Client: The target is a lipocalin-like domain-containing protein from Polyangiaceae.

Target sequence: MRTRVSTALALAIALPAVAGCSKSPRDRLQGRWLGESIVNAPSDQVTRATGWVTGTALDFSGSKVTVTIPAESPRNGTFKVTKAEGDRLTVAFLRPEGSRDEAEFQMGPDDKKLHWNIGGGQEIVLAKIQN

Starting nanobody sequence: EVQLVESGGGLVQPGGSLRLSCAASGFTLSNYVSSWVRQAPGKGLEWIGRIDNDGSTSYNPSLKSLVTISRDNSKNTLYLQMNSLRAEDTATYYCATEDDDGLPAVIRYWGQGTTVTVSS

Predicted starting complex, target first:
Amino acid sequence: MRTRVSTALALAIALPAVAGCSKSPRDRLQGRWLGESIVNAPSDQVTRATGWVTGTALDFSGSKVTVTIPAESPRNGTFKVTKAEGDRLTVAFLRPEGSRDEAEFQMGPDDKKLHWNIGGGQEIVLAKIQN
Amino acid sequence: EVQLVESGGGLVQPGGSLRLSCAASGFTLSNYVSSWVRQAPGKGLEWIGRIDNDGSTSYNPSLKSLVTISRDNSKNTLYLQMNSLRAEDTATYYCATEDDDGLPAVIRYWGQGTTVTVSS
């Protein structure tokens, strides 16, 4: 196995197949995330809340974010990751008029799920679009 | 306890008008963004419009000419005025509050809904 790397010196450096170069928190967010489910919604509201969440999307592109909800024009702004503790991210959203809000996310395994803490013990789970 | 209770639904003839109410308790409605959302039988949720905490409204473009959203802060009540109703407006109508965090359109609280049937 190691004998294949004739430029061993350059090699070892070149590309350890399992090298753990972590993406920045901003890079981990990039792409489109579709609402999938809601955790801890009140039981008499869960069906409506789930229906709404599955029509919701977050699209992170560079420093821009677009929020889509059912039948509404997308809401646009910019974002900045203001705190990152492993998979737990604090993200500031900035509107064009200058107002600022913060959201708490937890990145799921392999960056395939995004868990959005919306307060009140509730959490929206979004899935990254693979195709 | 936070509650949203819709009322005013019922049977109405095509071309008619109806005003729905949503009484809020446990919180001050004017501190939140409030929305009307409907669901026709066998269909998904459809956003009708919203009223921001400052009173500004925005509407689903396909419904804009038919609906008006208002709020009476002294009664802590949200209203949906609907005009020129058609059979396709038959649905359960919900009021809902959005979290006031800027970009995300996160609905925190839902009412149980009131049913409107438009039929001859």

Consultant: Every structure and every shift in binding here comes from computation, not measurement.

Client: Numbering each chain sequentially, the first step changes binder asparagine 53 to threonine and glutamate 98 to alanine. Does that give the target a stronger partner?

Consultant: Yes, a stronger partner is predicted. Position 53, in CDR2, has no lasting target contact either way. In CDR3, Ala98 gives up a salt bridge to target Arg75. Binder Arg50 also loses its bridge to target Glu72, while binder Trp47 gains contact with target Ile69 and binder Arg108 a backbone hydrogen bond to target Gln122. The interface may be settling differently, though neither change can be credited alone. Both carry forward, making this the incumbent, the best design so far.

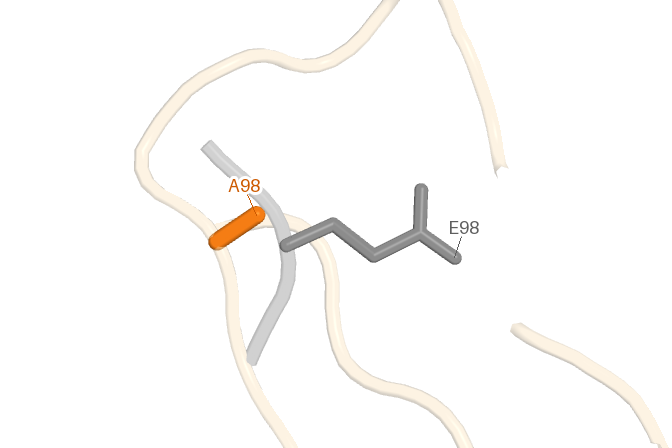
Glutamate 98 to alanine, with the old binder laid onto the new pose, the old side chain gray and the new orange; target residues, otherwise blue, are too distant to draw. Dashes in these pictures mark polar contacts in a single prediction; the text goes by what most predictions agree on, which may be fewer bonds.

Client: Does changing binder tyrosine 109 to alanine weaken binding?

Consultant: Yes, in the prediction it does. This CDR3 tyrosine only grazes target Gln45 and Gln122, and alanine grazes just Gln45. Nearby, binder Ala105 loses its backbone hydrogen bond to target Trp52, although two other backbone bonds form. The effect may run through the loop's shape. Tyrosine stays.

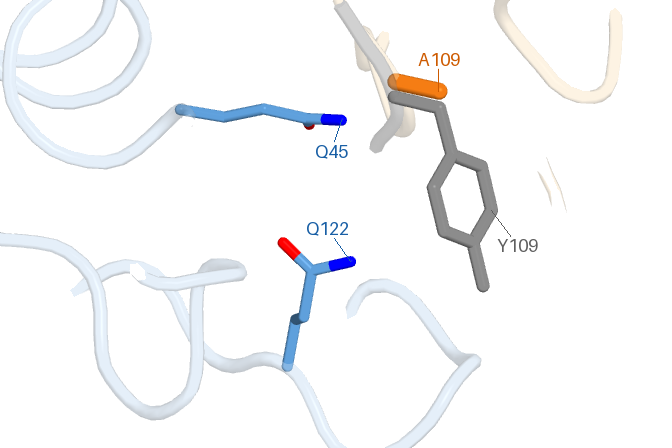
Tyrosine 109 to alanine, beside target Gln45 and Gln122.

Client: Do alanine 98 to arginine, aspartate 100 to glutamate and aspartate 101 to serine, all in the binder's CDR3, compromise binding relative to the incumbent?

Consultant: Yes, together they compromise predicted binding. The two aspartates no longer set their charges against the target's own Asp101, but the new Arg98 puts a positive charge near target Arg75 and Arg95. That repulsion is a plausible cause, though it is not isolated. None of the three is kept.

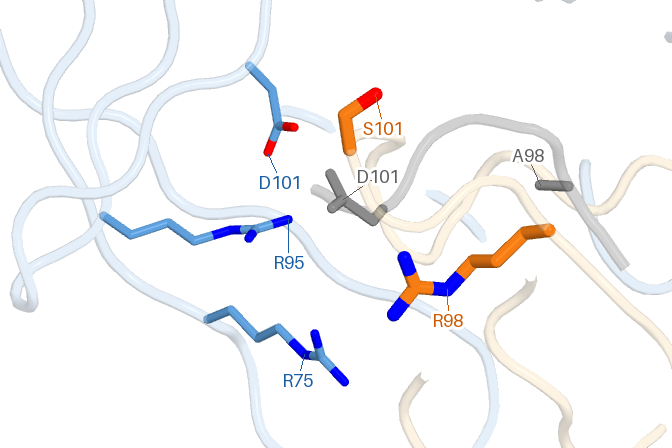
Aspartate 101 to serine and alanine 98 to arginine, with target Arg75, Arg95 and Asp101.

Client: Could you tell me whether isoleucine 107 to leucine makes the binder a stronger partner?

Consultant: No, it is modelled as a weaker one. Either CDR3 side chain rests against target Trp52, but with leucine, binder Ala105 loses its backbone bond to that tryptophan and binder Trp47 leaves target Ile69. Isoleucine branches closer to the backbone, which may help hold the loop in place. It remains.

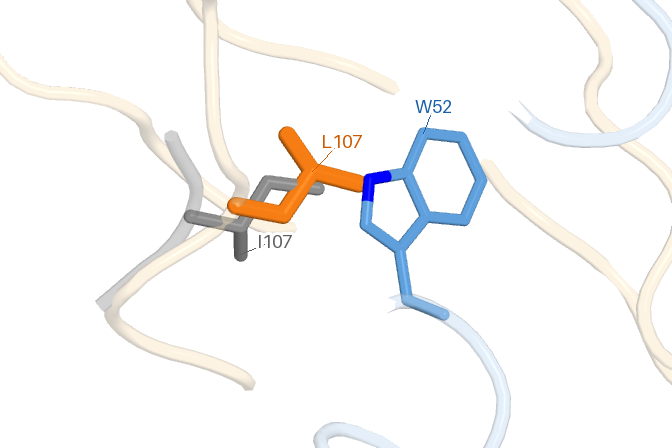
Isoleucine 107 to leucine, against target Trp52.

Client: Does aspartate 52 to tyrosine, in the binder's CDR2, weaken binding?

Consultant: No, it is predicted to strengthen it. Neither residue holds a steady contact with the target, so direct contacts don't explain the gain. Elsewhere, binder Arg50 regains its salt bridge to target Glu72, and binder Asp101 and Gly102 form backbone hydrogen bonds to target Arg95, while binder Ala105 loses its bond to target Trp52. The effect seems indirect. Tyr52 joins the incumbent.

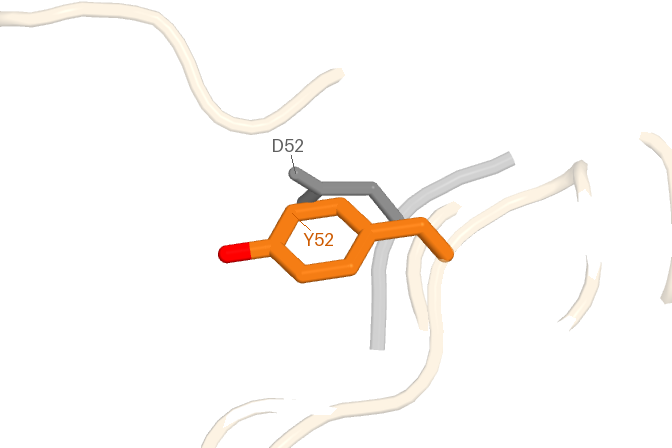
Aspartate 52 to tyrosine, with no target residue near enough to draw.

Client: Do binder alanine 105 to leucine and arginine 108 to phenylalanine compromise binding?

Consultant: Yes, computed binding suffers. In CDR3, Leu105 presses on target Ile69, which alanine only brushes. However, binder Arg108 hydrogen-bonds to the backbone of target Ile118, lies against Gly119 and makes a backbone bond to Gln122, whereas phenylalanine merely skims target Gln45 and Gln122. Losing that polar attachment may outweigh the added packing. Both changes are dropped.

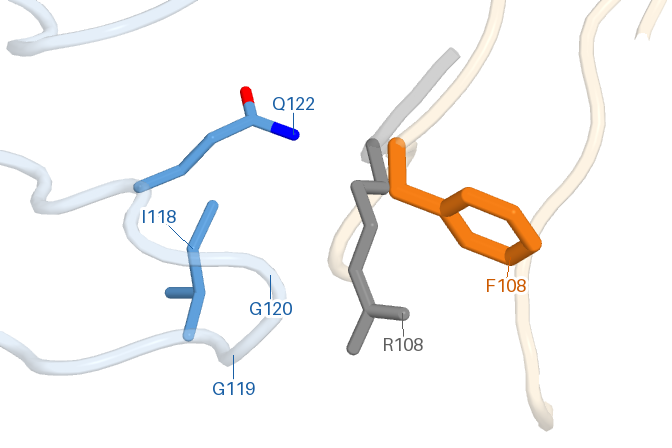
Arginine 108 to phenylalanine, with target Ile118, Gly119, Gly120 and Gln122.

Client: Does the target get a stronger partner from binder leucine 103 to lysine with proline 104 to isoleucine?

Consultant: No, a far weaker one is predicted. Leu103, in CDR3, nestles among target Val67, Arg75, Asn76, Phe93 and Arg95; lysine lies only against target Asp101. Ile104 retains the proline's contacts with target Phe93 and Trp116 but not Val67. A positive charge probably suits this greasy, arginine-flanked patch poorly, and removing proline may also loosen the loop. The incumbent stands.

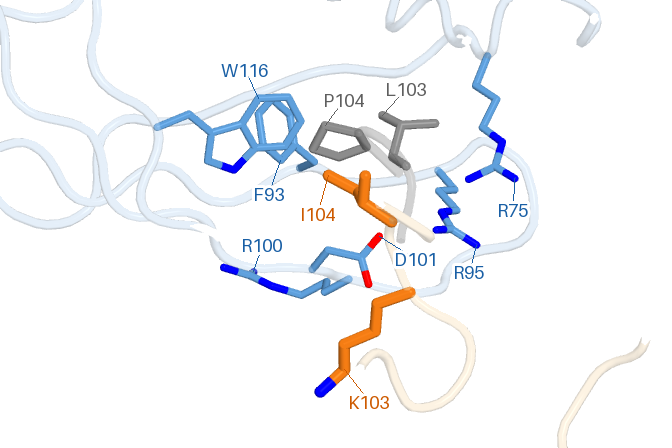
Leucine 103 to lysine and proline 104 to isoleucine, old binder laid onto the new pose, with target residues including Arg75, Phe93, Asp101 and Trp116.

Client: Does binder aspartate 101 to glutamate weaken binding?

Consultant: Yes, it is expected to. In the incumbent, this aspartate forms salt bridges with target Arg75 and Arg95. Glutamate keeps a backbone bond to Arg95 but neither bridge, and binder Leu103 loses its backbone bond to target Arg75. Since the charge is unchanged, the extra length probably fits this stretch of loop less well. The change is discarded.

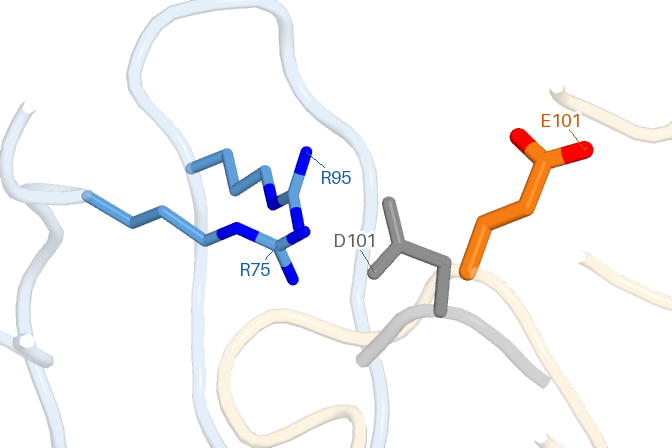
Aspartate 101 to glutamate, near target Arg75 and Arg95.

Client: Is binding compromised by changing binder leucine 103 to histidine and alanine 105 to leucine?

Consultant: Yes, severely, according to the prediction. His103 leaves the leucine's site around target Phe93 for target Glu102 and Ala103. Leu105 gains firmer contact than alanine, against target Val67, Ile69 and Arg75, while binder Asp101 loses its bridge to that arginine. The more polar histidine, the bulkier residue 105, or both may displace the loop. Neither is kept.

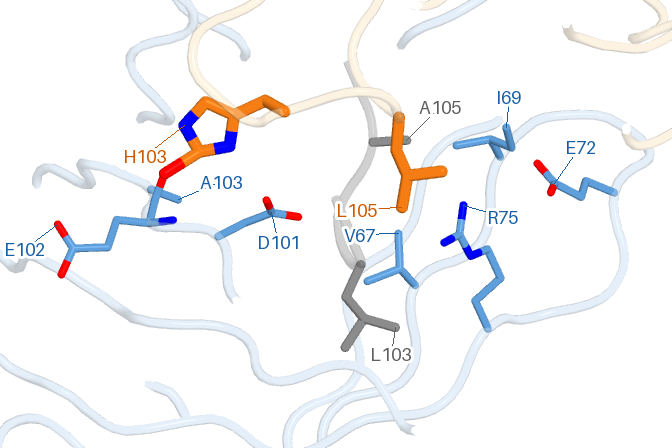
Leucine 103 to histidine and alanine 105 to leucine, old binder laid onto the new pose, with target residues including Val67, Ile69, Arg75 and Glu102.

Client: Do asparagine 31 to serine, tyrosine 52 to asparagine and alanine 98 to leucine make the binder a stronger partner?

Consultant: No, a much weaker one in the model. These positions, one in each CDR, have no stable target contacts in the incumbent. The variant cannot be placed on the target reliably, so contacts offer no explanation. The incumbent is unchanged.

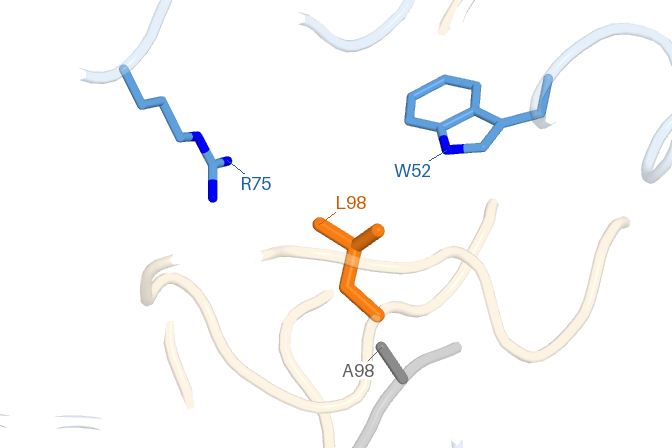
Alanine 98 to leucine, with target Trp52 and Arg75.

Client: Do binder alanine 105 to arginine and tyrosine 109 to arginine weaken binding?

Consultant: Yes, predicted binding falls. Unlike alanine, Arg105 forms a salt bridge with target Glu72, but it also sits near the like charge of target Arg75. Arg109 only brushes target Pro42, where tyrosine rests, and binder Arg108 loses its backbone bond to target Gln122. The new bridge apparently cannot repay those costs, and both changes are set aside.

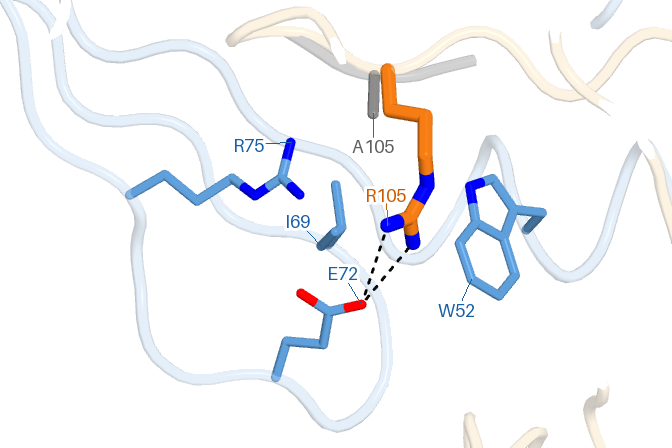
Alanine 105 to arginine, with target Trp52, Ile69, Glu72 and Arg75.

Client: Does a step combining binder aspartate 101 to serine, isoleucine 107 to tyrosine and arginine 108 to leucine compromise binding?

Consultant: Yes, the computed loss is large. Ser101 lacks the bridges to target Arg75 and Arg95. Tyr107 still meets target Trp52, and Leu108 lies against target Ile118 and Gly119 without arginine's hydrogen bond to the Ile118 backbone. With several parts of CDR3 altered at once, the blame cannot be assigned. None carries forward.

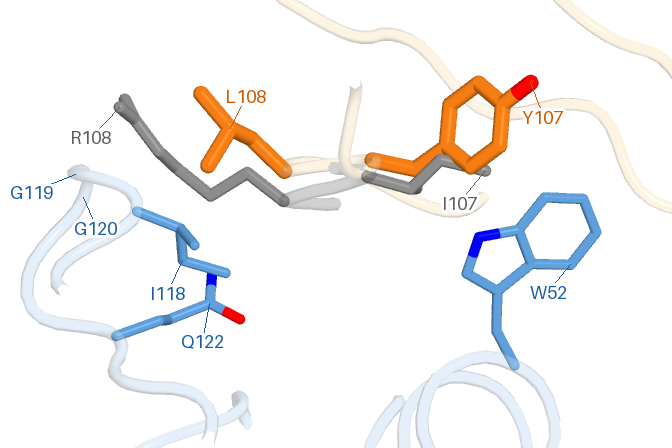
Arginine 108 to leucine and isoleucine 107 to tyrosine, with target Trp52, Ile118, Gly119, Gly120 and Gln122.

Client: Do binder threonine 53 to asparagine, aspartate 101 to glycine and tyrosine 109 to threonine give the target a stronger partner?

Consultant: Yes, the prediction is a stronger one. Asn53 restores the starting residue, still without lasting contact. Gly101 surrenders both salt bridges, and Thr109 trades contact with target Pro42 for a light touch on Gln45. Meanwhile, binder Trp47 and Pro104 settle onto target Ile69, and binder Leu103 shifts its packing from target Arg75 to target Asp101. Glycine's flexibility may let the loop reseat, but no change is isolated. All three enter the incumbent.

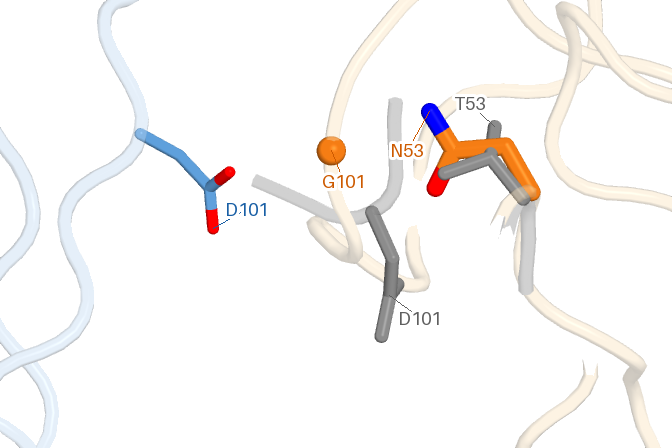
Aspartate 101 to glycine and threonine 53 to asparagine, old binder laid onto the new pose, with target Asp101.

Client: Do binder leucine 103 to asparagine and isoleucine 107 to tyrosine weaken binding?

Consultant: Yes, modelled binding drops sharply. Asn103 hydrogen-bonds to target Arg75 but abandons leucine's contacts with target Phe93 and Trp116. Tyr107, like isoleucine, lies on target Trp52. A hydrogen bond seems a poor exchange for covering aromatic rings, although tyrosine's bulk may contribute too. Neither change stays.

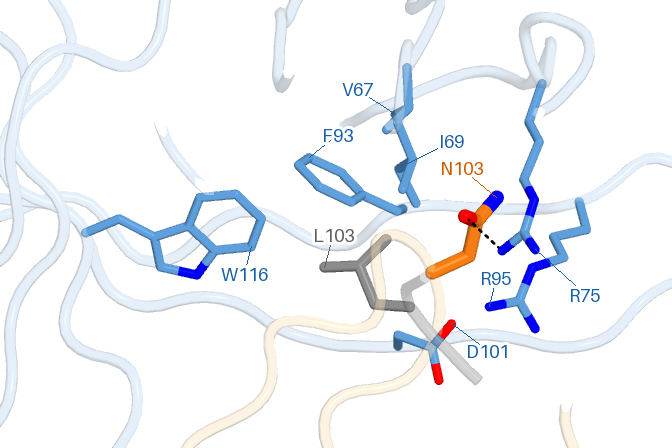
Leucine 103 to asparagine, with target residues including Arg75, Phe93, Arg95 and Trp116.

Client: Does binder alanine 105 to tyrosine compromise binding relative to the incumbent?

Consultant: Yes, it is predicted to. Alanine touches target Trp116 and makes a backbone hydrogen bond to target Trp52. Tyrosine loses both and leans on target Ile69, from which binder Trp47 and Pro104 withdraw. The large ring probably crowds out its neighbours, and alanine is retained.

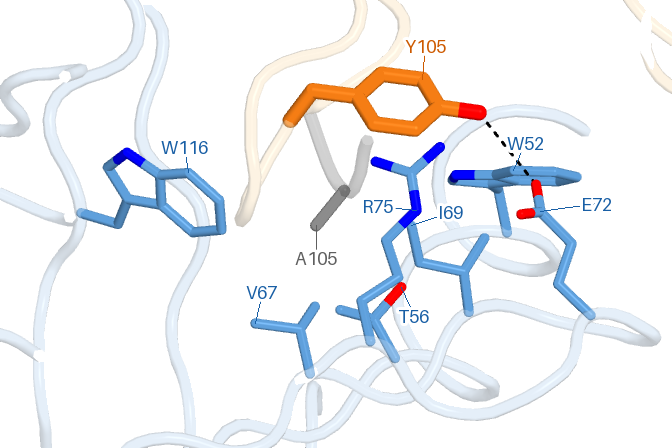
Alanine 105 to tyrosine, with target residues including Trp52, Ile69 and Trp116.

Client: Which design comes out best overall?

Consultant: The incumbent, with this sequence: EVQLVESGGGLVQPGGSLRLSCAASGFTLSNYVSSWVRQAPGKGLEWIGRIYNDGSTSYNPSLKSLVTISRDNSKNTLYLQMNSLRAEDTATYYCATADDGGLPAVIRTWGQGTTVTVSS

It differs from the start by aspartate 52 to tyrosine, glutamate 98 to alanine, aspartate 101 to glycine and tyrosine 109 to threonine. It is predicted to bind far better, with moderate confidence in the modelled interface.

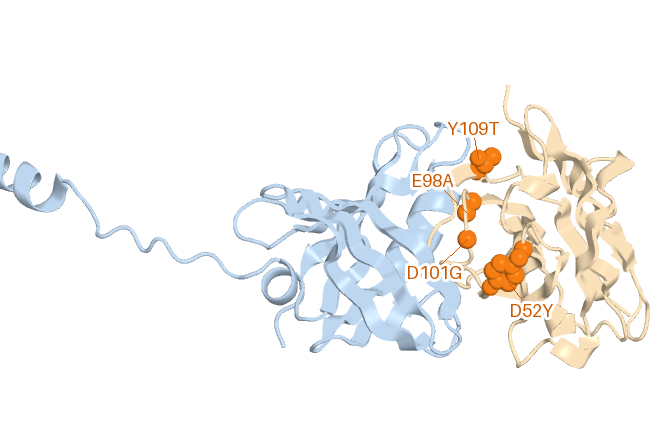
The final complex, target pale blue and binder pale orange, with side chains that differ from the start as orange spheres.

Client: What does this target want from a binder?

Consultant: The predictions favor hydrophobic cover for its aromatic residues. Binder framework residues Val37, Leu45, Trp47 and Trp110 gather around target Trp52, though no step varies them. Binder Ile107 joins them, and even leucine does worse there. Elsewhere in CDR3, the favored pattern is leucine at 103 against target Phe93 and Trp116, proline at 104 against target Ile69, a small alanine at 105, valine at 106 against target Trp116 and Ile118, and arginine at 108 along target Ile118, Gly119 and Gln122.

The gains come from binder positions that end up with little direct contact: Tyr52 alone, and Ala98, Gly101 and Thr109 in combinations. Salt bridges to target Arg75 and Arg95 appear dispensable. The predictions disfavor bulk at binder position 105 and, on the evidence of combined changes only, polar or charged residues at 103, tyrosine at 107, hydrophobic replacements at 108 and new positive charges beside target Arg75.